User: An arginine sits in a helix near the start of my target, a DUF6308 family protein from Demequina. What does an 81-residue minibinder find there?
Target sequence: MHTTSQEPTTLTVGDRDEAVSRLRHYFGTCECASPDSGAEFETIGHPWDKKSKVTTVSPGDLVALATLTSPVPGPAAVWMLDKHNLKKTEKLLRKIPVKAKIGTKSGTKLLKDGGPAAKLWDHWSQAPGFGPVSVSKLLARKRGKLVPAYGSVVAEQMDVGNPGEHWAAMQRLFTDGRRDLWVTAKQWRRAAGVDSLVSPLRVIDVVLWSRGTLPDGPPCATVRA
Starting binder: SEAEAFLRSLEESSDPEAALAIIRDYATTSPPSSGSVDAAIAFVDLTLEALDRVAGPLMPDSPEYLKLRREALEDRRELSE

Folding the sequences together gives this model.
């Protein structure tokens, strides 16, 4: 383990060809056999929710967490879907526009300590057995342009130790690091044939996860030739 | 360069369907390899110019033309923010 004081403060996300190959592998748009279950994270549950309710949490939202290896335990599901807890969830989600975007002034305000995203985090943390990884993933499911999904692989890639540092590092990446990054991620998404419901923030998350999980690149990197 | 090859292919194109296919391929396969804001803007502006000069007058109602144009305009706006 390298010392923390000497680690780089900026993260490279790689070039276009690397990023696109990693996205194709993860989302299953390459000719490889098996996409990651997370490829369905944004879309699972849509048949059950005829019109997505952007200011509430549905059973489909909870099922989505399982695709990222964070299945919701029964007591947490009961807590999350209880009418009284849902009322507070809905009140807080109404304060966070569905189109709110990381790397903007308004997005930064929404993510600050004491802001509505932090309050929603604290609210959901009360659910029994619903830890910070699960909380972050539910926020990312509901506000995927604003909140990154926290997990150990990406945390290691970004050299962060907790969800607060992760939010800060992702905010810096989209502001100070690469001001073009949001658009670049959209372009990579299109080049990889990935569904537009997958946010540019989620695109960068997958690229970082893939770099950590498959450091030598996916096996299908040269398939198109 | 990829931009020069793209422009050459467009010049050699003989019909609007072929031109639109060339623009689609450029937009989906040739985004900047690593970028500054300036490189991203140049790419999007060239895509928009090609769409407006070659496909727009001849295929204004094509769903693919409209989709590509909408995406490029959204990208251009976001790069200006």
């Amino acid at each position: 383990m390298h010392t923390t004081s000497q680690e780089p403060t900026t993260l490279t996300v790689g070039d276009r060809d690397e990023a696109v190959s990693r996205l194709r592998h993860y989302f299953g748009t390459c000719e490889c056999a098996s996409p990651d279950s997370g490829a369905e994270f944004e879309t699972i549950g849509h048949p059950w929710d005829k019109k997505s309710k952007v200011t509430t949490v549905s059973p489909g939202d909870l099922v989505a967490l399982a695709t990222l290896t964070s299945p919701v335990p029964g007591p947490a599901a009961v807590w999350m879907l209880d009418k009284h807890n849902l009322k507070k969830t809905e009140k807080l989600l109404r304060k966070i526009p569905v189109k709110a975007k990381i790397g903007t002034k308004s997005g930064t305000k929404l993510l600050k300590d004491g802001g509505p995203a932090a309050k929603l985090w604290d609210h959901w943390s009360q659910a029994p057995g619903f830890g910070p990884v699960s909380v972050s993933k539910l926020l990312a499911r509901k506000r995927g342009k604003l909140v990154p999904a926290y997990g150990s692989v990406v945390a290691e890639q970004m050299d962060v130790g907790n969800p607060g540092e992760h939010w800060a590092a992702m905010q810096r990446l989209f502001t100070d690091g690469r001001r073009d990054l949001w658009v670049t991620a959209k372009q990579w998404r299109r080049a990889a044939g990935v569904d537009s419901l997958v946010s540019p923030l989620r695109v960068i998350d997958v690229v970082l996860w893939s770099r950590g999980t498959l450091p030598d690149g996916p096996p299908c990197a040269t398939v198109r030739a | 360069s990829e931009a020069e090859a793209f422009l050459r292919s467009l010049e050699e194109s003989s019909d609007p369907e072929a031109a639109l296919a060339i623009i689609r391929d450029y937009a989906t396969t040739s985004p900047p390899s690593s970028g500054s804001v300036d490189a991203a803007i140049a790419f999007v502006d060239l895509t928009l110019e090609a769409l407006d000069r070659v496909a727009g007058p001849l295929m204004p109602d094509s769903p693919e033309y409209l989709k590509l144009r909408r995406e490029a305009l959204e990208d251009r706006r976001e790069l200006s923010e």

Expert: That arginine, R16, hydrogen-bonds to the binder's backbone at T29, S30 and P31. Nearby, a target helix presents V183, K186, Q187 and R190, and acidic residues on the binder's helix 4 pair with its positive charges. Every structure and binding effect here is a model's prediction, plausible but unmeasured. Each design is built on and compared with the best so far, called the reference.

User: What does S33D do, in the binder's loop between helices 2 and 3?

Expert: Predicted binding is essentially unchanged. S33 only grazes the target's D15 and R16, while D33 rests against V13 with no partner for its charge. The starting binder remains the reference.

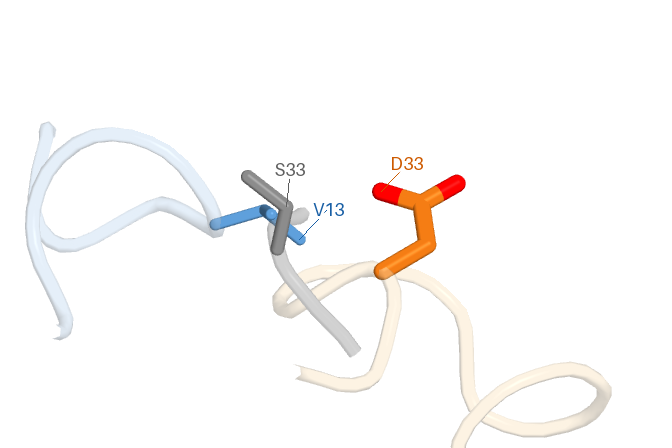
S33D near target V13, with the old side chain in gray, the new one in orange and the target's residues in blue. Throughout, dashed lines are the polar contacts of just the one model drawn; the discussion ignores those that don't recur across predictions.

User: What about P31Y/E78D, in that loop and helix 4?

Expert: The pair is a predicted gain and becomes the reference. P31 lies against the target's R16 and Q187, whereas the larger Y31 covers V183, T184 and Q187 and hydrogen-bonds to T184. The binder's backbone now meets R16 through T28. The shorter D78 keeps the salt bridge to the target's K186, adds one to K101 and packs against W182, while binder D75 gains a hydrogen bond to Q187. Either swap could be responsible.

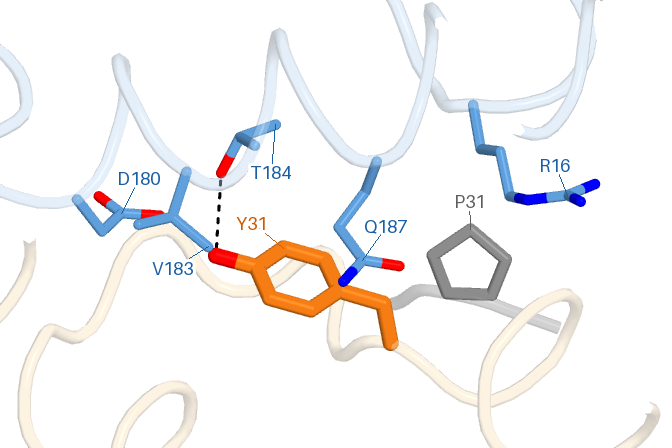
P31Y with target R16, D180, V183, T184 and Q187.

User: And S33D again, now as S33D/S34G?

Expert: This design is a better predicted binder, so both swaps carry forward. Where S33 just brushes the target's R178, D33 forms a salt bridge with R16 and a hydrogen bond with W188. Position 34 has no lasting contact before or after. Glycine may let the loop turn the aspartate toward R16, but Y31 and D78 have also arrived since S33D was tried alone.

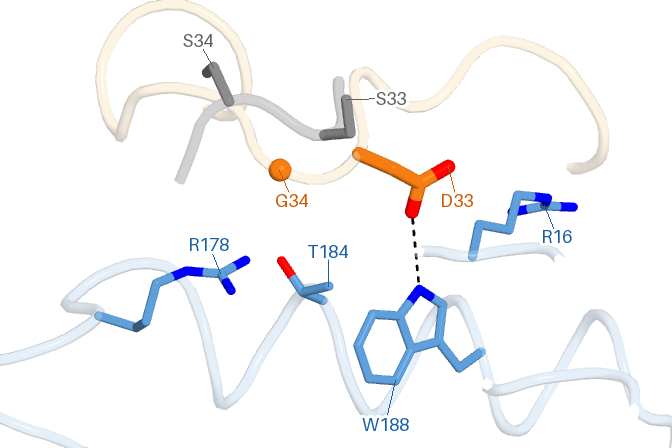
S33D/S34G with target R16, R178, T184 and W188.

User: How does E71R fare, in helix 4?

Expert: It is a large predicted loss. E71 packs against the target's R190 and forms a salt bridge with it, and the variant has no reliable placement on the target. Setting one arginine against another probably replaces attraction with repulsion.

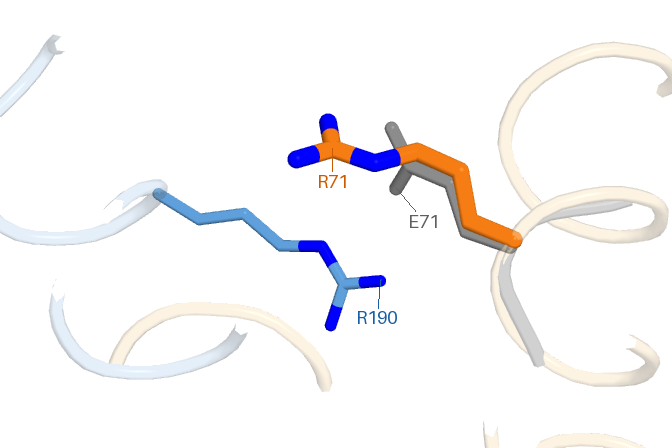
E71R beside target R190.

User: What if Y31P/D78E restores those starting residues?

Expert: The calculation strongly disfavors it. P31 returns to the target's R16 and gives up the tyrosine's contacts with V183 and T184, while E78 keeps K186 but loses K101 and W182. Binder D33 also loses its salt bridge to R16 and ends up near the target's like-charged D15. This suggests that D33 depends on Y31, D78 or both for its placement.

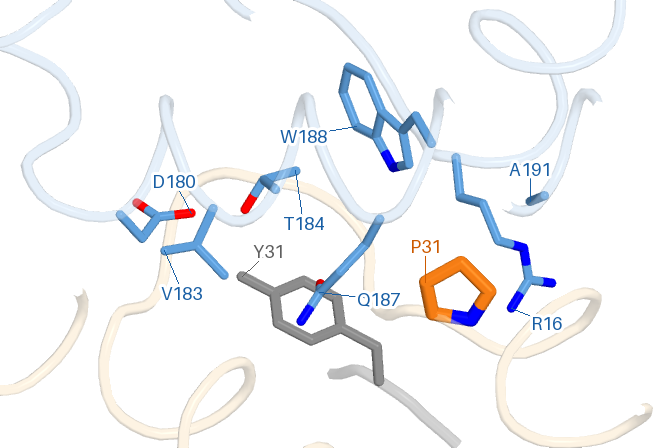
Y31P with target R16, V183, T184, Q187, W188 and A191.

User: What happens with E71Y/D75A, both in helix 4?

Expert: It is predicted to bind much worse. In the reference, D75 bridges the target's K186 and R190, hydrogen-bonds to Q187 and packs against V183, while E71 also pairs with R190. With both charges gone, the model finds no convincing complex, though the blame cannot be divided between the swaps.

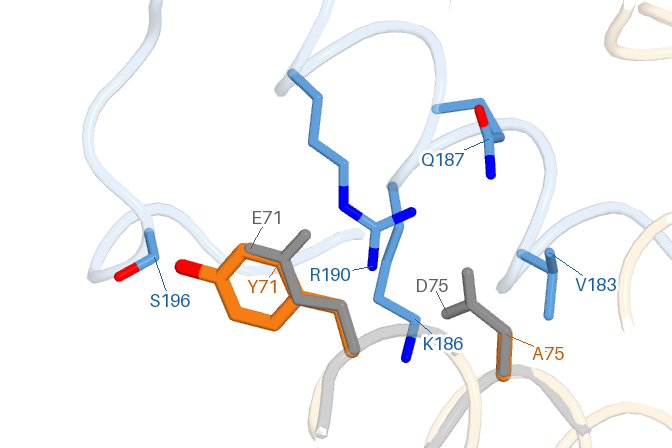
E71Y/D75A with target V183, K186, Q187 and R190.

User: How about T28D/D78Q, in helices 2 and 4?

Expert: This is a far poorer predicted binder, with no dependable pose. Glutamine lacks the charge that lets D78 pair with the target's K101 and K186. T28 meets R16 through its backbone, so aspartate there need not add anything, and it might disturb the helix. Either change could matter.

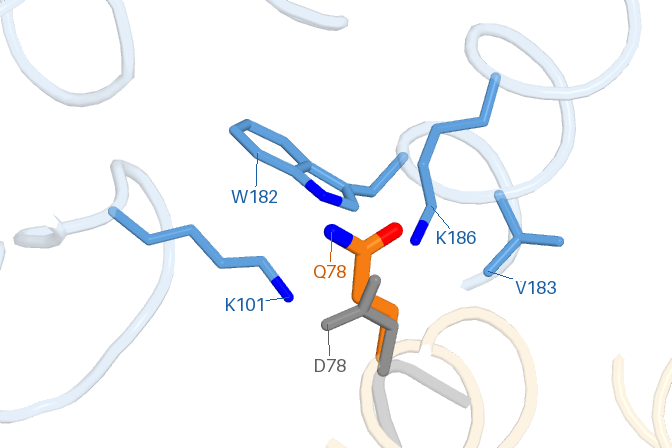
D78Q with target K101, W182, V183 and K186.

User: What comes of F43Y/L79R, in helices 3 and 4?

Expert: A large predicted loss results. F43 hardly reaches the target's Q187, whereas L79 packs against D180 and V183. Arginine could in principle pair with D180, but no trustworthy pose emerges. It may fit poorly against the nonpolar V183, or the new hydroxyl at 43 may unsettle the binder.

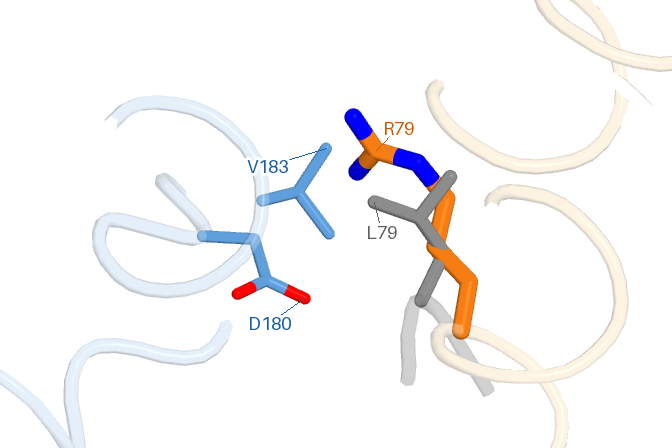
L79R beside target D180 and V183.

User: And D33G/E71M, spanning the loop and helix 4?

Expert: Binding is predicted to be far worse, and the binder's position becomes uncertain. Glycine removes the side chain that engages the target's R16 and W188. Methionine could still lie along R190 but cannot pair with its charge. Separate anchors are altered together, so their individual costs are unknown.

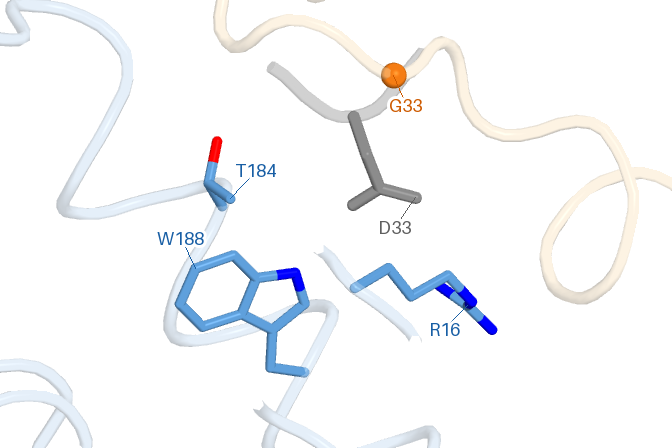
D33G with target R16, T184 and W188.

User: What does S36P/E74S do, in those same segments?

Expert: The calculation favors it, making it the new reference. E74 by now only skims the target's K186, whereas the short S74 hydrogen-bonds to it. S36 has no persistent contact, and P36 lightly touches R178. Binder Y31 moves its hydrogen bond from T184 to D180, D33 settles against T184 and W188, and V37 leaves R179. Proline may steady the loop, though neither swap is tested alone.

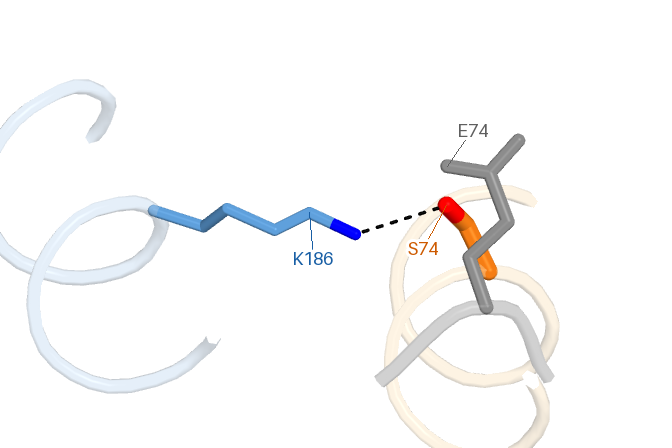
E74S beside target K186.

User: How does A27Q/S74R compare, in helices 2 and 4?

Expert: It is a much poorer predicted binder. A27 makes only glancing contact with the target's Q187, and S74 hydrogen-bonds to K186. Arginine plausibly repels that lysine, and glutamine may crowd position 27, but the modelled complex is too uncertain to tell.

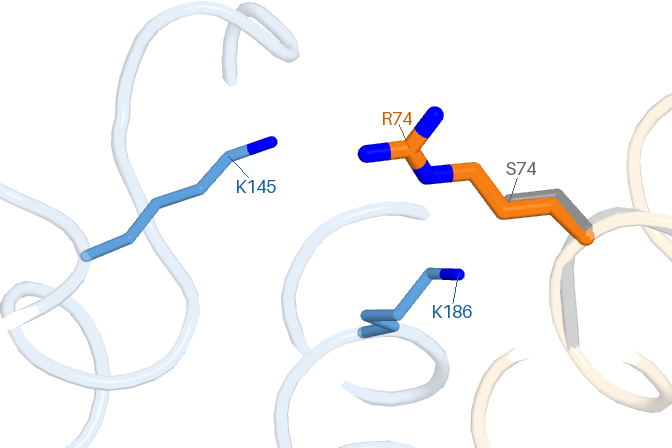
S74R with target K145 and K186.

User: What about the neighboring swaps S74L/D75N?

Expert: They are heavily disfavored by the calculation, which yields no credible pose. Leucine cannot make the serine's hydrogen bond to the target's K186. Asparagine keeps roughly the shape of D75 but not the charge that pairs with K186 and R190. Together they probably leave those basic residues poorly matched.

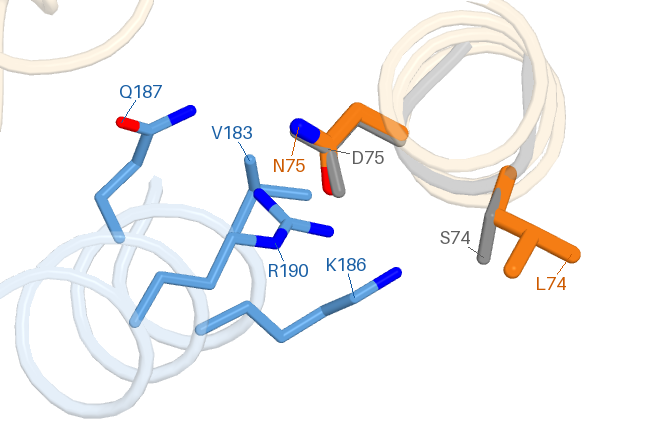
S74L/D75N with target V183, K186, Q187 and R190.

User: And A40G/L79D, in helices 3 and 4?

Expert: The predicted loss is large, with no settled binding mode. A40 just grazes the target's D180, while L79 rests on D180 and V183. Aspartate at 79 would remove nonpolar packing and bring like charges together, although glycine could also weaken helix 3.

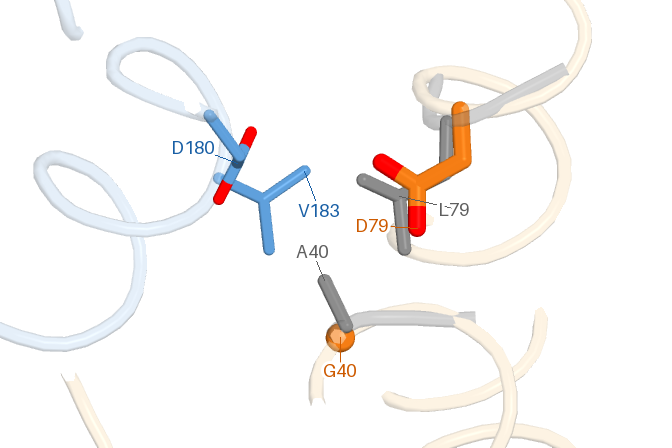
A40G/L79D with target D180 and V183.

User: What does A40V/E71L give, in the same helices?

Expert: This design is predicted to bind far worse and cannot be placed with confidence. Valine adds a branched side chain near the target's D180, where there may be little room. Leucine removes the acid facing R190. Either could explain the result.

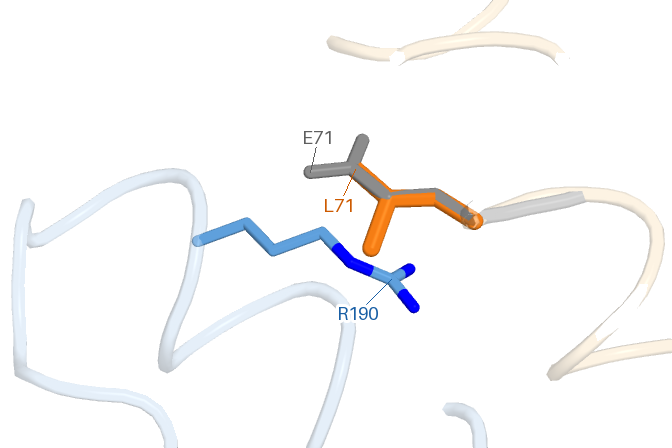
E71L beside target R190.

User: What about A40G alone?

Expert: It is a predicted gain and joins the reference. The faint contact with the target's D180 disappears, binder P36 packs more fully against R178, and D33 loses some packing on R16. Removing the methyl group may let the neighboring loop settle, though the contacts do not clearly explain the gain. The result also points to L79D as the likely problem in A40G/L79D.

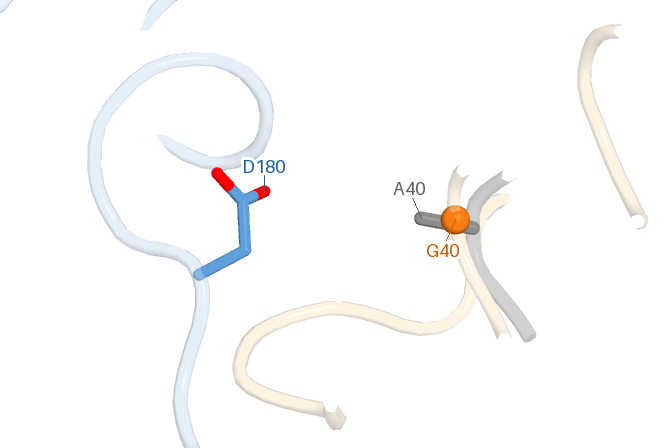
A40G beside target D180.

User: How does A27L/E71N fare, in helices 2 and 4?

Expert: It is strongly disfavored by the calculation, and the binder adopts a different pose. E71 packs against the target's R190, but N71 lies against D195 and S196, hydrogen-bonding to S196 and the backbone of V194. Position 27 trades a slight touch on Q187 for one on R190. These new contacts apparently do not make up for leaving the earlier arrangement.

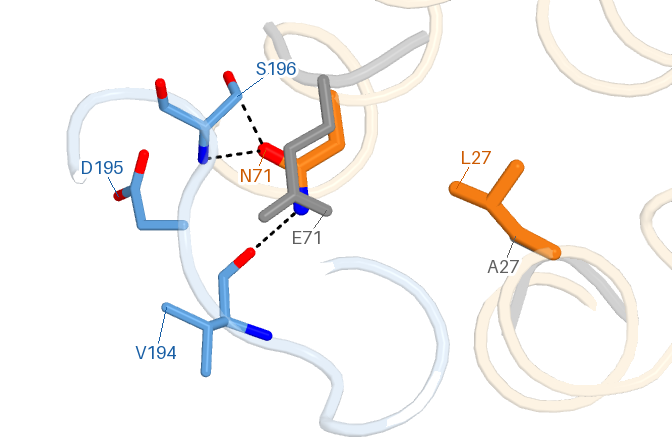
A27L/E71N with target V194, D195 and S196.

User: And D75E, which keeps the charge?

Expert: It brings a large predicted loss, leaving no reliable pose. D75 reaches the target's K186, Q187 and R190 while sitting against V183. Glutamate is longer by a single methylene, which probably puts its carboxylate out of register with those partners. Charge alone does not seem to suffice here.

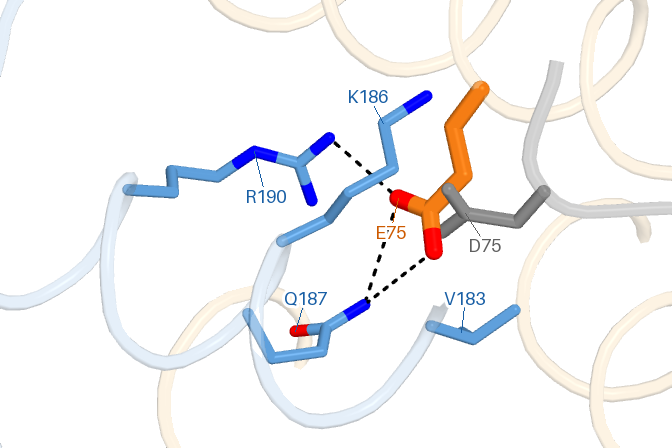
D75E with target V183, K186, Q187 and R190.

User: Which design is best overall?

Expert: The reference carrying P31Y/S33D/S34G/S36P/A40G/E74S/E78D is a far better predicted binder than the start, with a confidently modelled interface.
Final binder: SEAEAFLRSLEESSDPEAALAIIRDYATTSYPDGGPVDAGIAFVDLTLEALDRVAGPLMPDSPEYLKLRREALSDRRDLSE

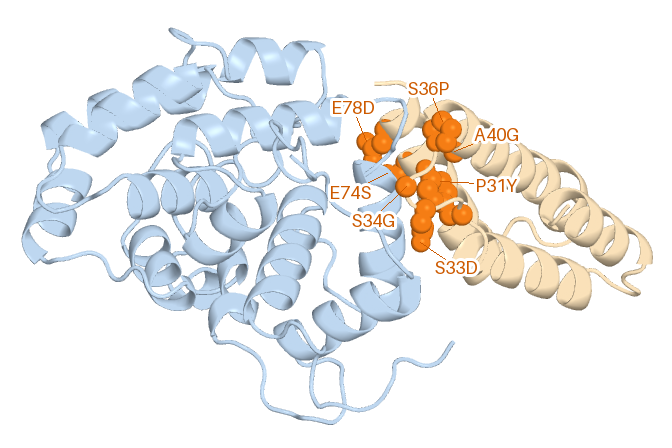
The whole final complex, with the target in pale blue, the binder in pale orange and the side chains that differ from the start as orange spheres.

User: So what does this target want from a binder?

Expert: The predictions favor well-placed acids on helix 4, facing the target's basic residues. Binder position 75 has the clearest requirement, an aspartate that spans K186, Q187 and R190. Position 71 does best as glutamate against R190, although it only packs there in the final model. Aspartate at 78 reaches K101, K186 and W182, with E81 also pairing with K101. A small polar serine at 74 suits K186, and a nonpolar leucine at 79 suits V183.

In the binder's loop, they favor tyrosine at 31 across V183, T184 and Q187, with its hydroxyl available to D180, and aspartate at 33 between R16 and W188. Glycine at 34, proline at 36 and glycine at 40 accompany a close fit in which the backbone of G34, G35 and V37 hydrogen-bonds to the target's T184, D180 and G177, respectively. The backbone of T28 holds R16.

The calculations disfavor positive charge facing K186 or R190, neutralizing the interface acids, lengthening D75 and putting a charge at 79. Most of these preferences rest on paired swaps, and only the gain from A40G and the losses from E71R and D75E are pinned to single residues.